Q: The target is the rice protein Os07g0647600: MSQTQCSKVVRGRGRNKRKWTADEDEELVKALCEVSLDPRFKVEGGGFKNCYSQGIENILAQRLPGRGIRSSPHVDSRLKVLKRKYYAIKDMLALPRFSWDGMRKMIQCEKELYDAHCKDHPRAKSLYGIPFPYFDTFDVIYGKDRTGREEEELSAPW

The starting nanobody, numbered sequentially, is: QVQLVESGGGSVQAGGSLRLSCAASGSIKDFYSVGWFRQAPGKEREGVAALRPGAGRTYYANSVKGRFTVSLDNAKNTVYLQMNSLKPEDTALYYCAAGNRFSGRGLLVRIYTYWGQGTQVTVSA

The two are predicted to dock like this:
């Protein structure tokens, strides 16, 4: 199947608050990863063409038939939610006394420190003690957009 | 029971280069984070460099940035630390470490679970 025909994408309006199941999220993220490696959906300089979510919809239609997942609003909206969680975690991991548990796939820190952070950063809410299994995949796809930040070296308090 | 064994230490004149190796008894790609630490006499152990095998990300202490490079060879199951433009203040016992946690702000000793015995690096003025 060709996924390169971008100019004919029909876009929906408004947000749809579809509930996504764990298996749907897993297939969505797999499809995102596949599209991120496919030259047909990339622009020079590493970004995505506007139609990349149509490519994801096509993959999901084959792997999850009958779910009614459309590129707009469903794929676009869900990826926005997941990407926001990724950046909230990445920002917390840049702070002292925050770390990532690679086995449990969740933030590690004192609860009080997390609550204080969330006061000023509402997008970090609902992440304490909750796995985000897609962090590494998103970090591969999106982590390169920040020159030098991935290589910052810091003296850490004990 | 994971074992980490460092090698490649030695003596070198300032400006010289050394490459340290860390071999693991288990698969290095199974660790979330692998790193190099060092401890000079009378000082606390400090982080030097780290990588996340699954993400392909590397991290460096400011004192070594641009001079040291950490890398992983999956085929040899070995982590390397290439040290260029060495200075006398780089003199230390260098340790390889591995763990299942990561911190984006620091090379924290306490988040690493498994440690090697260390290999000595001595840089003469």
């Amino acid at each position: 199947m060709s996924q390169t025909q971008c100019s004919k994408v029909v876009r929906g309006r408004g947000r749809n608050k579809r509930k996504w199941t764990a298996d749907e999220d897993e297939e969505l993220v797999k499809a995102l990863c596949e599209v991120s490696l496919d030259p047909r959906f990339k622009v020079e300089g590493g970004g995505f063409k506007n139609c990349y979510s149509q490519g994801i919809e096509n993959i999901l239609a084959q792997r999850l038939p009958g779910r009614g997942i459309r590129s707009s609003p469903h794929v676009d909206s869900r990826l926005k939610v997941l990407k926001r969680k990724y950046y909230a975690i990445k920002d917390m991991l840049a702070l002292p006394r925050f770390s990532w548990d690679g086995m449990r796939k969740m933030i590690q820190c004192e609860k009080e420190l997390y609550d204080a952070h969330c006061k000023d950063h509402p997008r970090a809410k609902s992440l304490y003690g909750i796995p985000f299994p897609y962090f590494d995949t998103f970090d591969v796809i999106y982590g390169k957009d920040r020159t030098g930040r991935e290589e910052e070296e810091l003296s850490a308090p004990w | 029971q994971v074992q980490l064994v460092e090698s490649g230490g030695g003596s070198v004149q300032a400006g010289g280069s050394l490459r340290l190796s860390c071999a693991a008894s288990g698969s290095i790609k199974d660790f979330y984070s692998v790193g190099w630490f060092r401890q000079a006499p009378g000082k606390e152990r400090e982080g030097v460099a780290a990588l996340r095998p699954g993400a392909g990300r590397t991290y460096y202490a400011n004192s070594v940035k641009g001079r040291f490079t950490v890398s992983l060879d999956n085929a040899k199951n070995t982590v390397y630390l290439q040290m260029n433009s060495l200075k006398p203040e780089d003199t230390a016992l260098y340790y390889c470490a591995a763990g299942n946690r990561f911190s984006g702000r620091g090379l924290l000793v306490r988040i690493y679970t498994y440690w090697g015995q260390g290999t000595q690096v001595t840089v003469s003025a």

Every structure and binding effect discussed here is computed, not measured.

What does R57K/Y59M do?

A: The modelled interface deteriorates sharply. In the starting binder, CDR2's Arg57 forms salt bridges with target Asp139 and Glu150, while Tyr59 only grazes Glu151 and Glu153. The mutant cannot be placed reliably, and the loss cannot be assigned to either change.

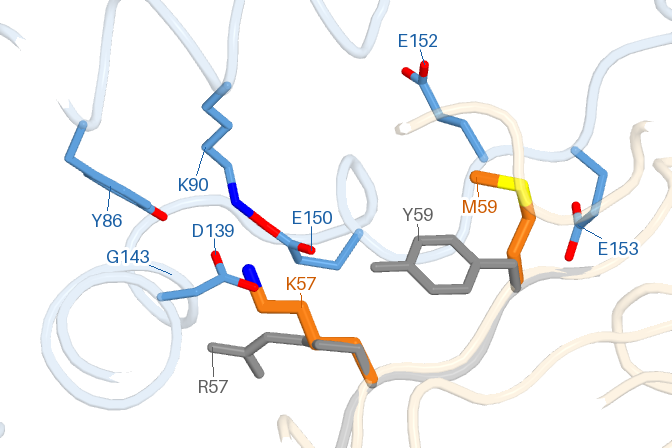
R57K/Y59M is overlaid on the earlier pose, with old side chains gray, new ones orange, and target residues, including Asp139 and Glu150, blue. Dashes in these pictures mark polar contacts in a single prediction; a bond that most other predictions lack is treated as absent in the text.

Q: What about S103N, in CDR3?

A: It is a better predicted binder and becomes the incumbent. Ser103 hardly reaches the target, whereas Asn103 hydrogen-bonds to the backbone of target Leu93, Leu95 and Phe98. The longer amide probably spans a gap that serine cannot. The pose shifts, and binder Arg105 leaves Leu95.

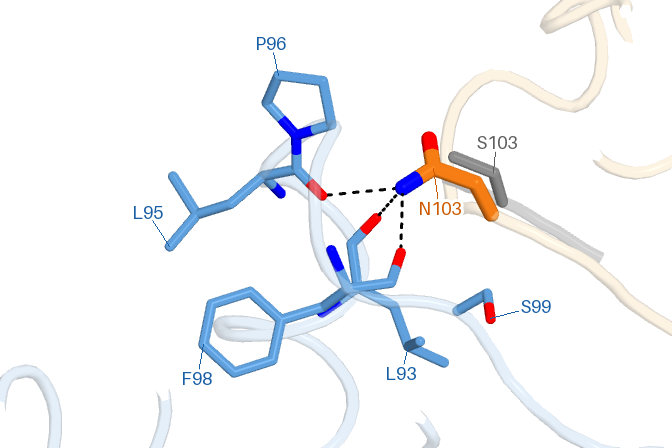
S103N is shown with target Leu93, Leu95 and Phe98.

Q: How does F102Y fare?

A: The modelled interface is essentially unchanged, so the incumbent stays. Either ring rests against target Trp100, with a hydrogen bond between the backbones. Tyrosine also reaches target Leu93 and Phe135, without evident benefit.

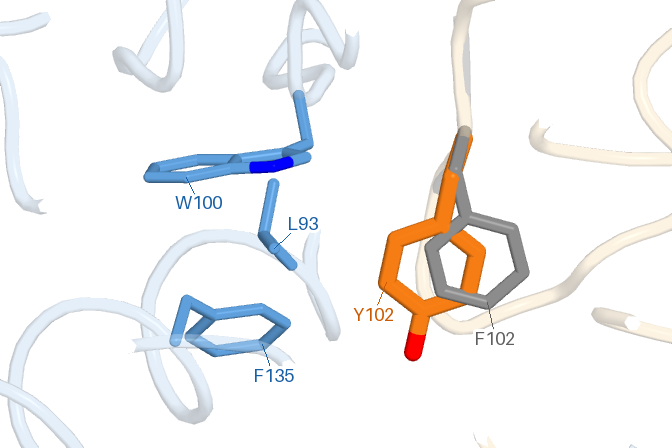
F102Y appears beside target Leu93, Trp100 and Phe135.

Q: And R101T/I111Q?

A: This mutant is a poorer predicted binder. Thr101, like the arginine, only brushes the target strand around Ser99 and Trp100, and Gln111 loses isoleucine's faint contact with Ser99. The pose moves, but such marginal CDR3 contacts explain little.

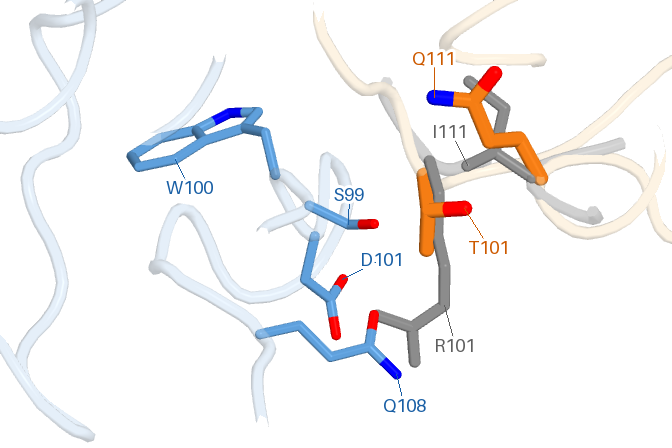
R101T/I111Q is shown near target Ser99, Trp100 and Gln108.

Q: What happens with Y32A/R52N?

A: The modelled interface deteriorates greatly, leaving no dependable pose. In the incumbent, CDR1's Tyr32 lies against and hydrogen-bonds to target Trp100 and Asp136, while CDR2's Arg52 pairs with Asp136 and Asp139. Losing the ring, the charge or both could be responsible.

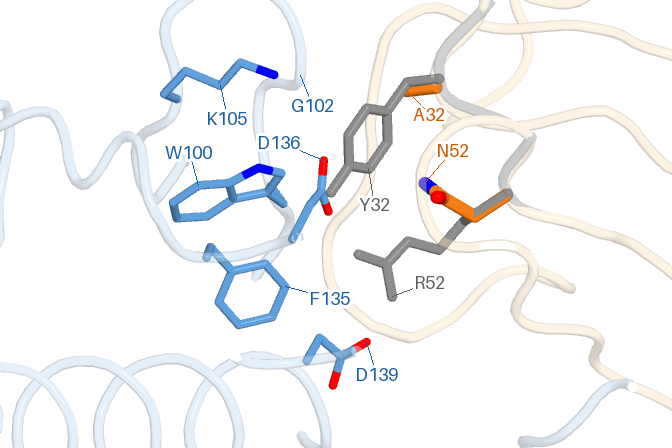
Y32A/R52N is overlaid on the earlier pose beside target Trp100, Asp136 and Asp139.

Q: What does N100D do?

A: It makes a poorer predicted binder. Both residues bond backbone to backbone with target Gly102 and touch Met103, though binder Arg57 loses its packing against target Asp139. The local contacts give no explanation; an added negative charge may be unwelcome near target Asp101.

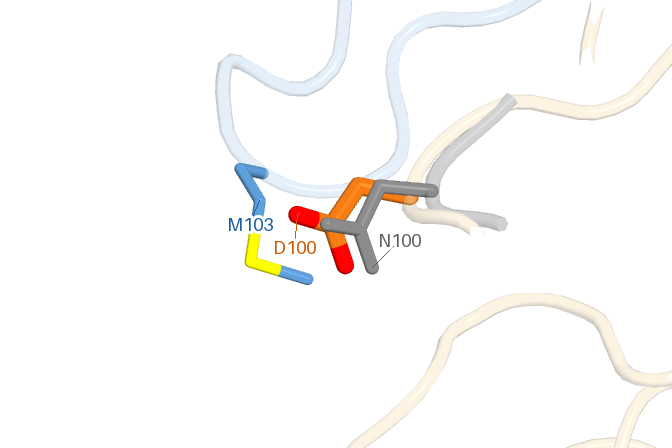
N100D appears with target Met103.

Q: And N103L/R105K?

A: The modelled interface deteriorates severely, with no trustworthy placement. Leucine's side chain cannot make Asn103's hydrogen bonds to the target backbone, while Arg105 has no stable contact to lose. That points toward position 103, although the changes are not separated.

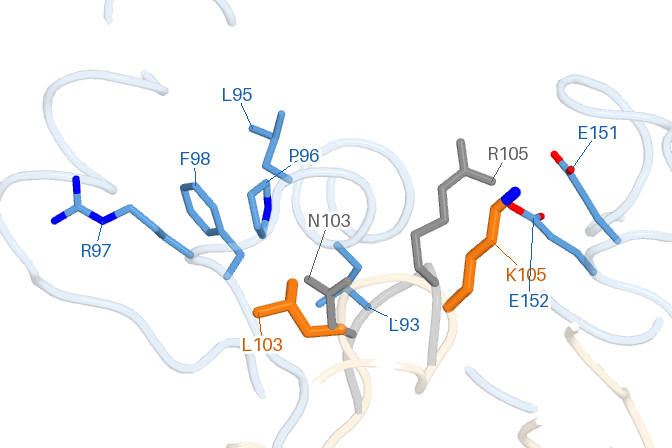
N103L/R105K is overlaid on the earlier pose near target Leu93, Leu95 and Phe98.

Q: How does R101F fare?

A: The modelled interface improves, and this mutant is the new incumbent. Where arginine only skims the target's strands, Phe101 packs against Asp101 and Gln108 there. A flat, rigid ring plausibly covers this surface better than a flexible, charged chain.

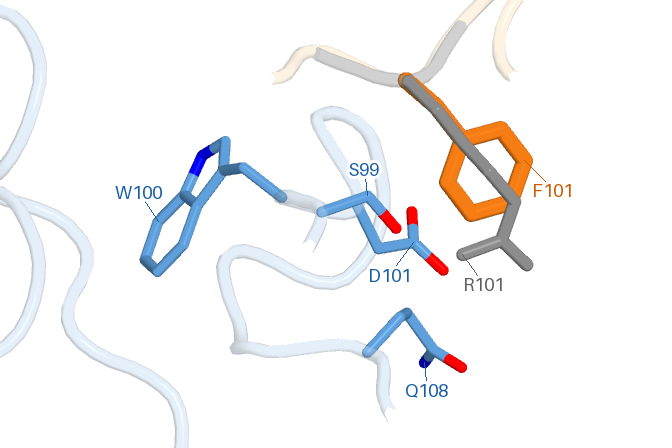
R101F is shown with target Asp101 and Gln108.

Q: What about F101I?

A: It is a much poorer predicted binder. Ile101 keeps target Asp101 but loses Gln108. As the pose shifts, target Trp100 loses its hydrogen bond from binder Tyr32 and its packing with Phe102, and new contacts by binder Arg57 and Asn103 do not compensate. Hydrophobicity alone seems insufficient; the branched shape may fit badly.

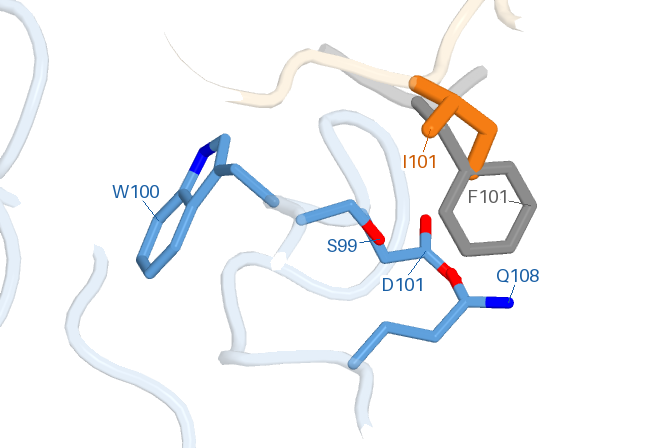
F101I appears beside target Trp100, Asp101 and Gln108.

Q: What comes of F102Y/G104L?

A: The modelled interface improves, and both changes join the incumbent. Leu104 keeps glycine's backbone bond to target Leu93 and adds packing against the helix at Lys90, Leu93 and Ala94. Tyr102 adds target Phe135. The pose shifts, redirecting a hydrogen bond from binder Tyr32 and costing Arg57 some contacts. Since F102Y alone is neutral in an earlier background, leucine may matter more, but it is never tested alone.

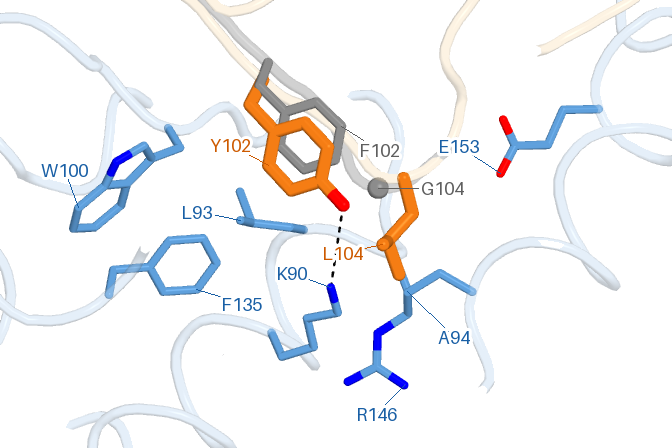
F102Y/G104L is shown with target Lys90, Leu93, Ala94 and Phe135.

Q: And P53I/G106A?

A: This is a better predicted binder and takes over as incumbent. Neither CDR2's position 53 nor CDR3's position 106 touches the target consistently, before or after. Elsewhere, binder Tyr32's hydrogen bond returns from target Lys105 to Trp100, and Arg57 engages target Gly148. The effect may come through loop shape, since direct contacts do not explain it.

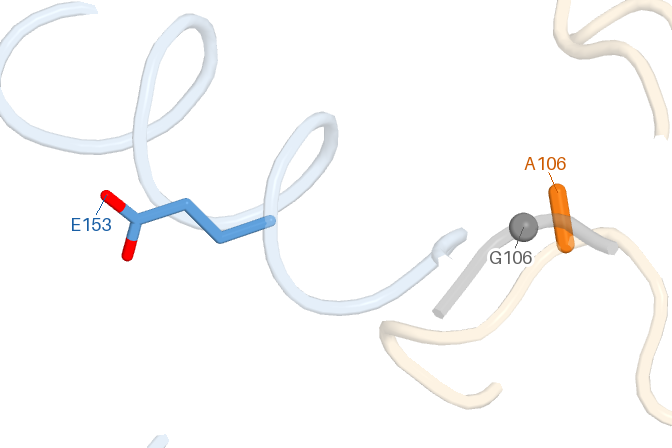
G106A appears with target Glu153.

Q: What does Y32R/F101N do?

A: The modelled interface deteriorates markedly. Arg32 forms a salt bridge with target Asp136 but gives up tyrosine's contacts with Trp100 and Gly102. Asn101 keeps target Trp100 and bonds to Gly102's backbone, yet loses Ser99, Asp101 and Gln108. In the shifted pose, the new polar links apparently cannot replace the rings' packing.

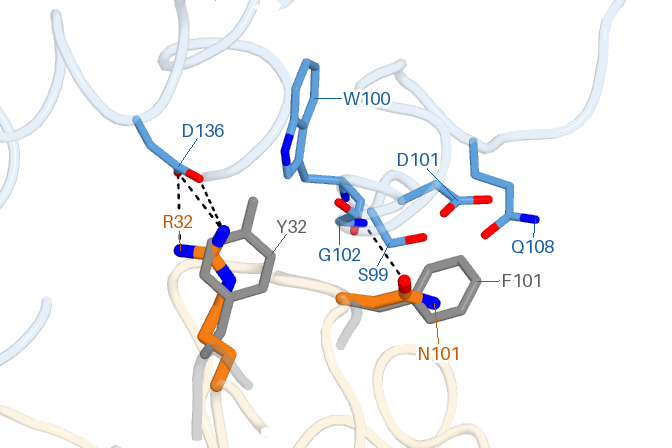
Y32R/F101N is shown near target Trp100, Gly102 and Asp136.

Q: How about Y102Q/I111V?

A: It is a far poorer predicted binder, with no credible pose. The incumbent's Tyr102 nestles against target Leu93, Trp100 and Phe135 and hydrogen-bonds to Glu151. Glutamine probably fills that hydrophobic patch poorly, though the change at Ile111, which only grazes target Ser99, may contribute.

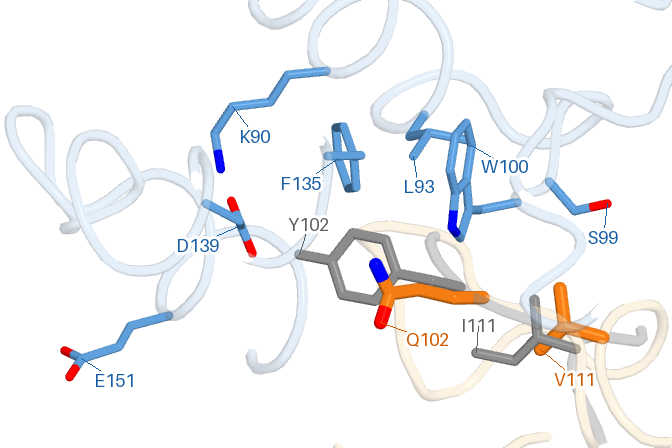
Y102Q/I111V appears with target Leu93, Ser99, Trp100 and Phe135.

Q: And Y59R/L104F?

A: The modelled interface deteriorates. Tyr59 by now hydrogen-bonds to target Glu151 and leans on Ser155, whereas Arg59 merely brushes nearby residues, despite their acidity. Phe104 retains leucine's contacts around target Leu93 but loses Leu154. Either change could account for the decline.

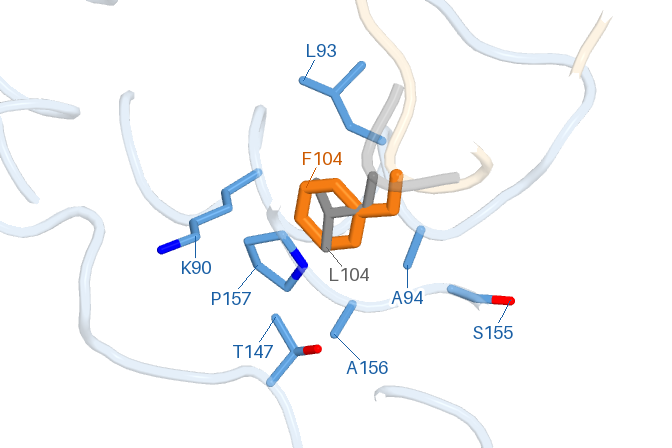
L104F is shown beside target Lys90, Leu93 and Ala94.

Q: What happens with F101G?

A: A poorer predicted binder results. Packing against target Ser99, Trp100, Asp101 and Gln108 dwindles to a faint touch on Trp100. The pose shifts and binder Arg52 gains salt bridges to target Asp136 and Asp139, but these seem not to repay the missing ring.

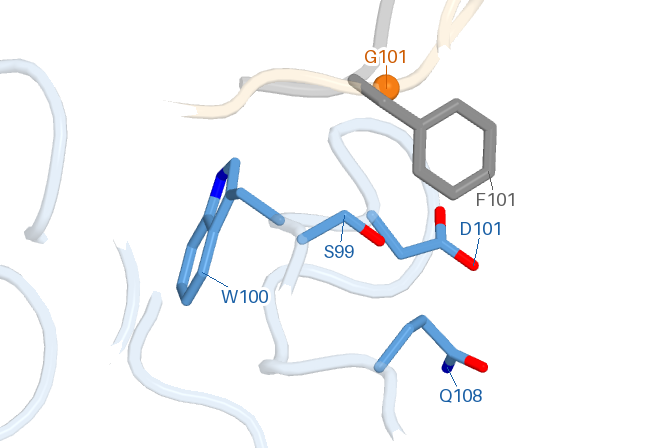
F101G appears with target Ser99, Trp100, Asp101 and Gln108.

Q: What about I111P?

A: The modelled interface deteriorates steeply. Both residues scarcely meet target Ser99, so contacts do not explain it. Proline restricts the backbone and lacks an amide hydrogen, which may disturb CDR3's shape.

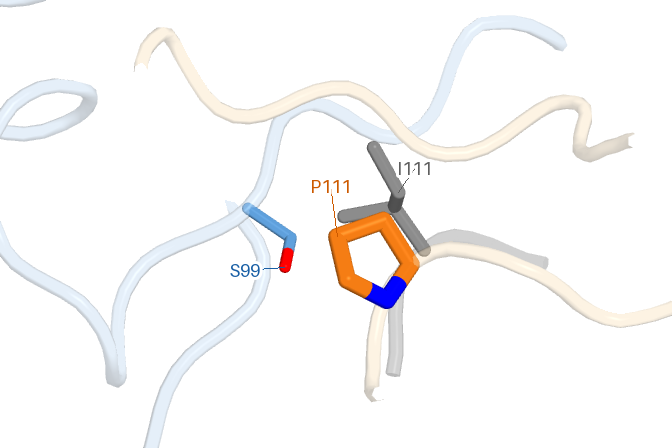
I111P is shown near target Ser99.

Q: How does Y32F/R110W fare?

A: It is a much poorer predicted binder. Phe32 still lies against target Trp100 and Gly102 but, lacking the hydroxyl, loses the hydrogen bonds to Trp100 and Asp136. In CDR3, Trp110 keeps arginine's bond to the backbone of target Pro96 and adds packing there, but drops the bond to Arg97. Lost hydrogen bonding at either site is a plausible cause.

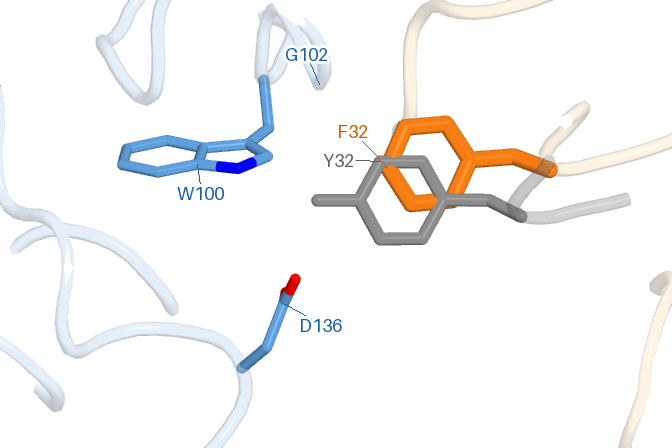
Y32F appears beside target Trp100, Gly102 and Asp136.

Q: And F101D/Y102A?

A: The modelled interface deteriorates drastically, and no reliable pose emerges. Both rings that contact target Trp100 disappear, and Asp101 would bring a negative charge near the target's own Asp101. Lost packing and repulsion may both contribute.

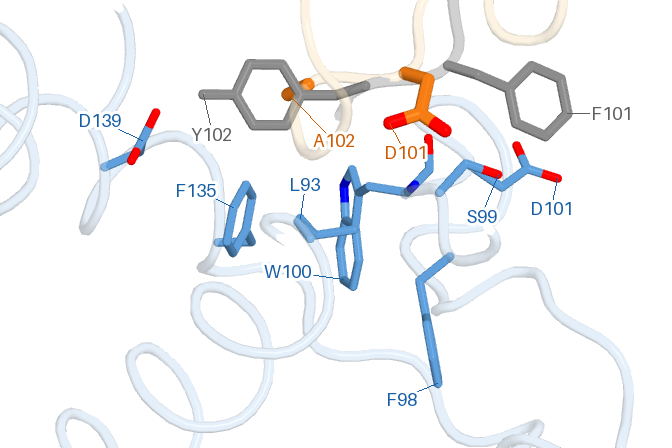
F101D/Y102A is overlaid on the earlier pose near target Trp100, Asp101 and Phe135.

Q: Which design is best overall?

A: The incumbent carrying P53I/R101F/F102Y/S103N/G104L/G106A is a far better predicted binder than the start, with a confidently modelled interface. Its sequence is: QVQLVESGGGSVQAGGSLRLSCAASGSIKDFYSVGWFRQAPGKEREGVAALRIGAGRTYYANSVKGRFTVSLDNAKNTVYLQMNSLKPEDTALYYCAAGNFYNLRALLVRIYTYWGQGTQVTVSA

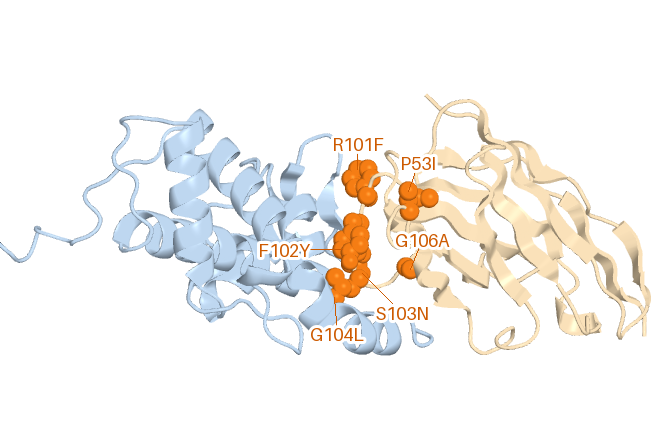
The whole final complex shows the target in pale blue, the binder in pale orange, and side chains differing from the start as orange spheres.

Q: What does this target want from a binder?

A: The predictions favor a CDR3 whose backbone bonds to target Leu93, Trp100 and Gly102. The clearest side-chain preferences are phenylalanine at binder position 101, covering the target's strands, and asparagine at 103, bonding to exposed backbone. They also support an aromatic ring at 102 against target Trp100 and, from paired changes only, leucine at 104 against the helix and Ile53 with Ala106.

Around this core, they favor keeping binder Tyr32 against target Trp100 and Asp136, Arg57 and Tyr59 beside target Glu152 and Glu151, and Arg110 on the target's Pro96 loop, though this evidence also comes from pairs. They disfavor stripping the aromatic rings, removing hydrogen-bonding groups, bringing acidic side chains near target Asp101, and placing proline at binder position 111.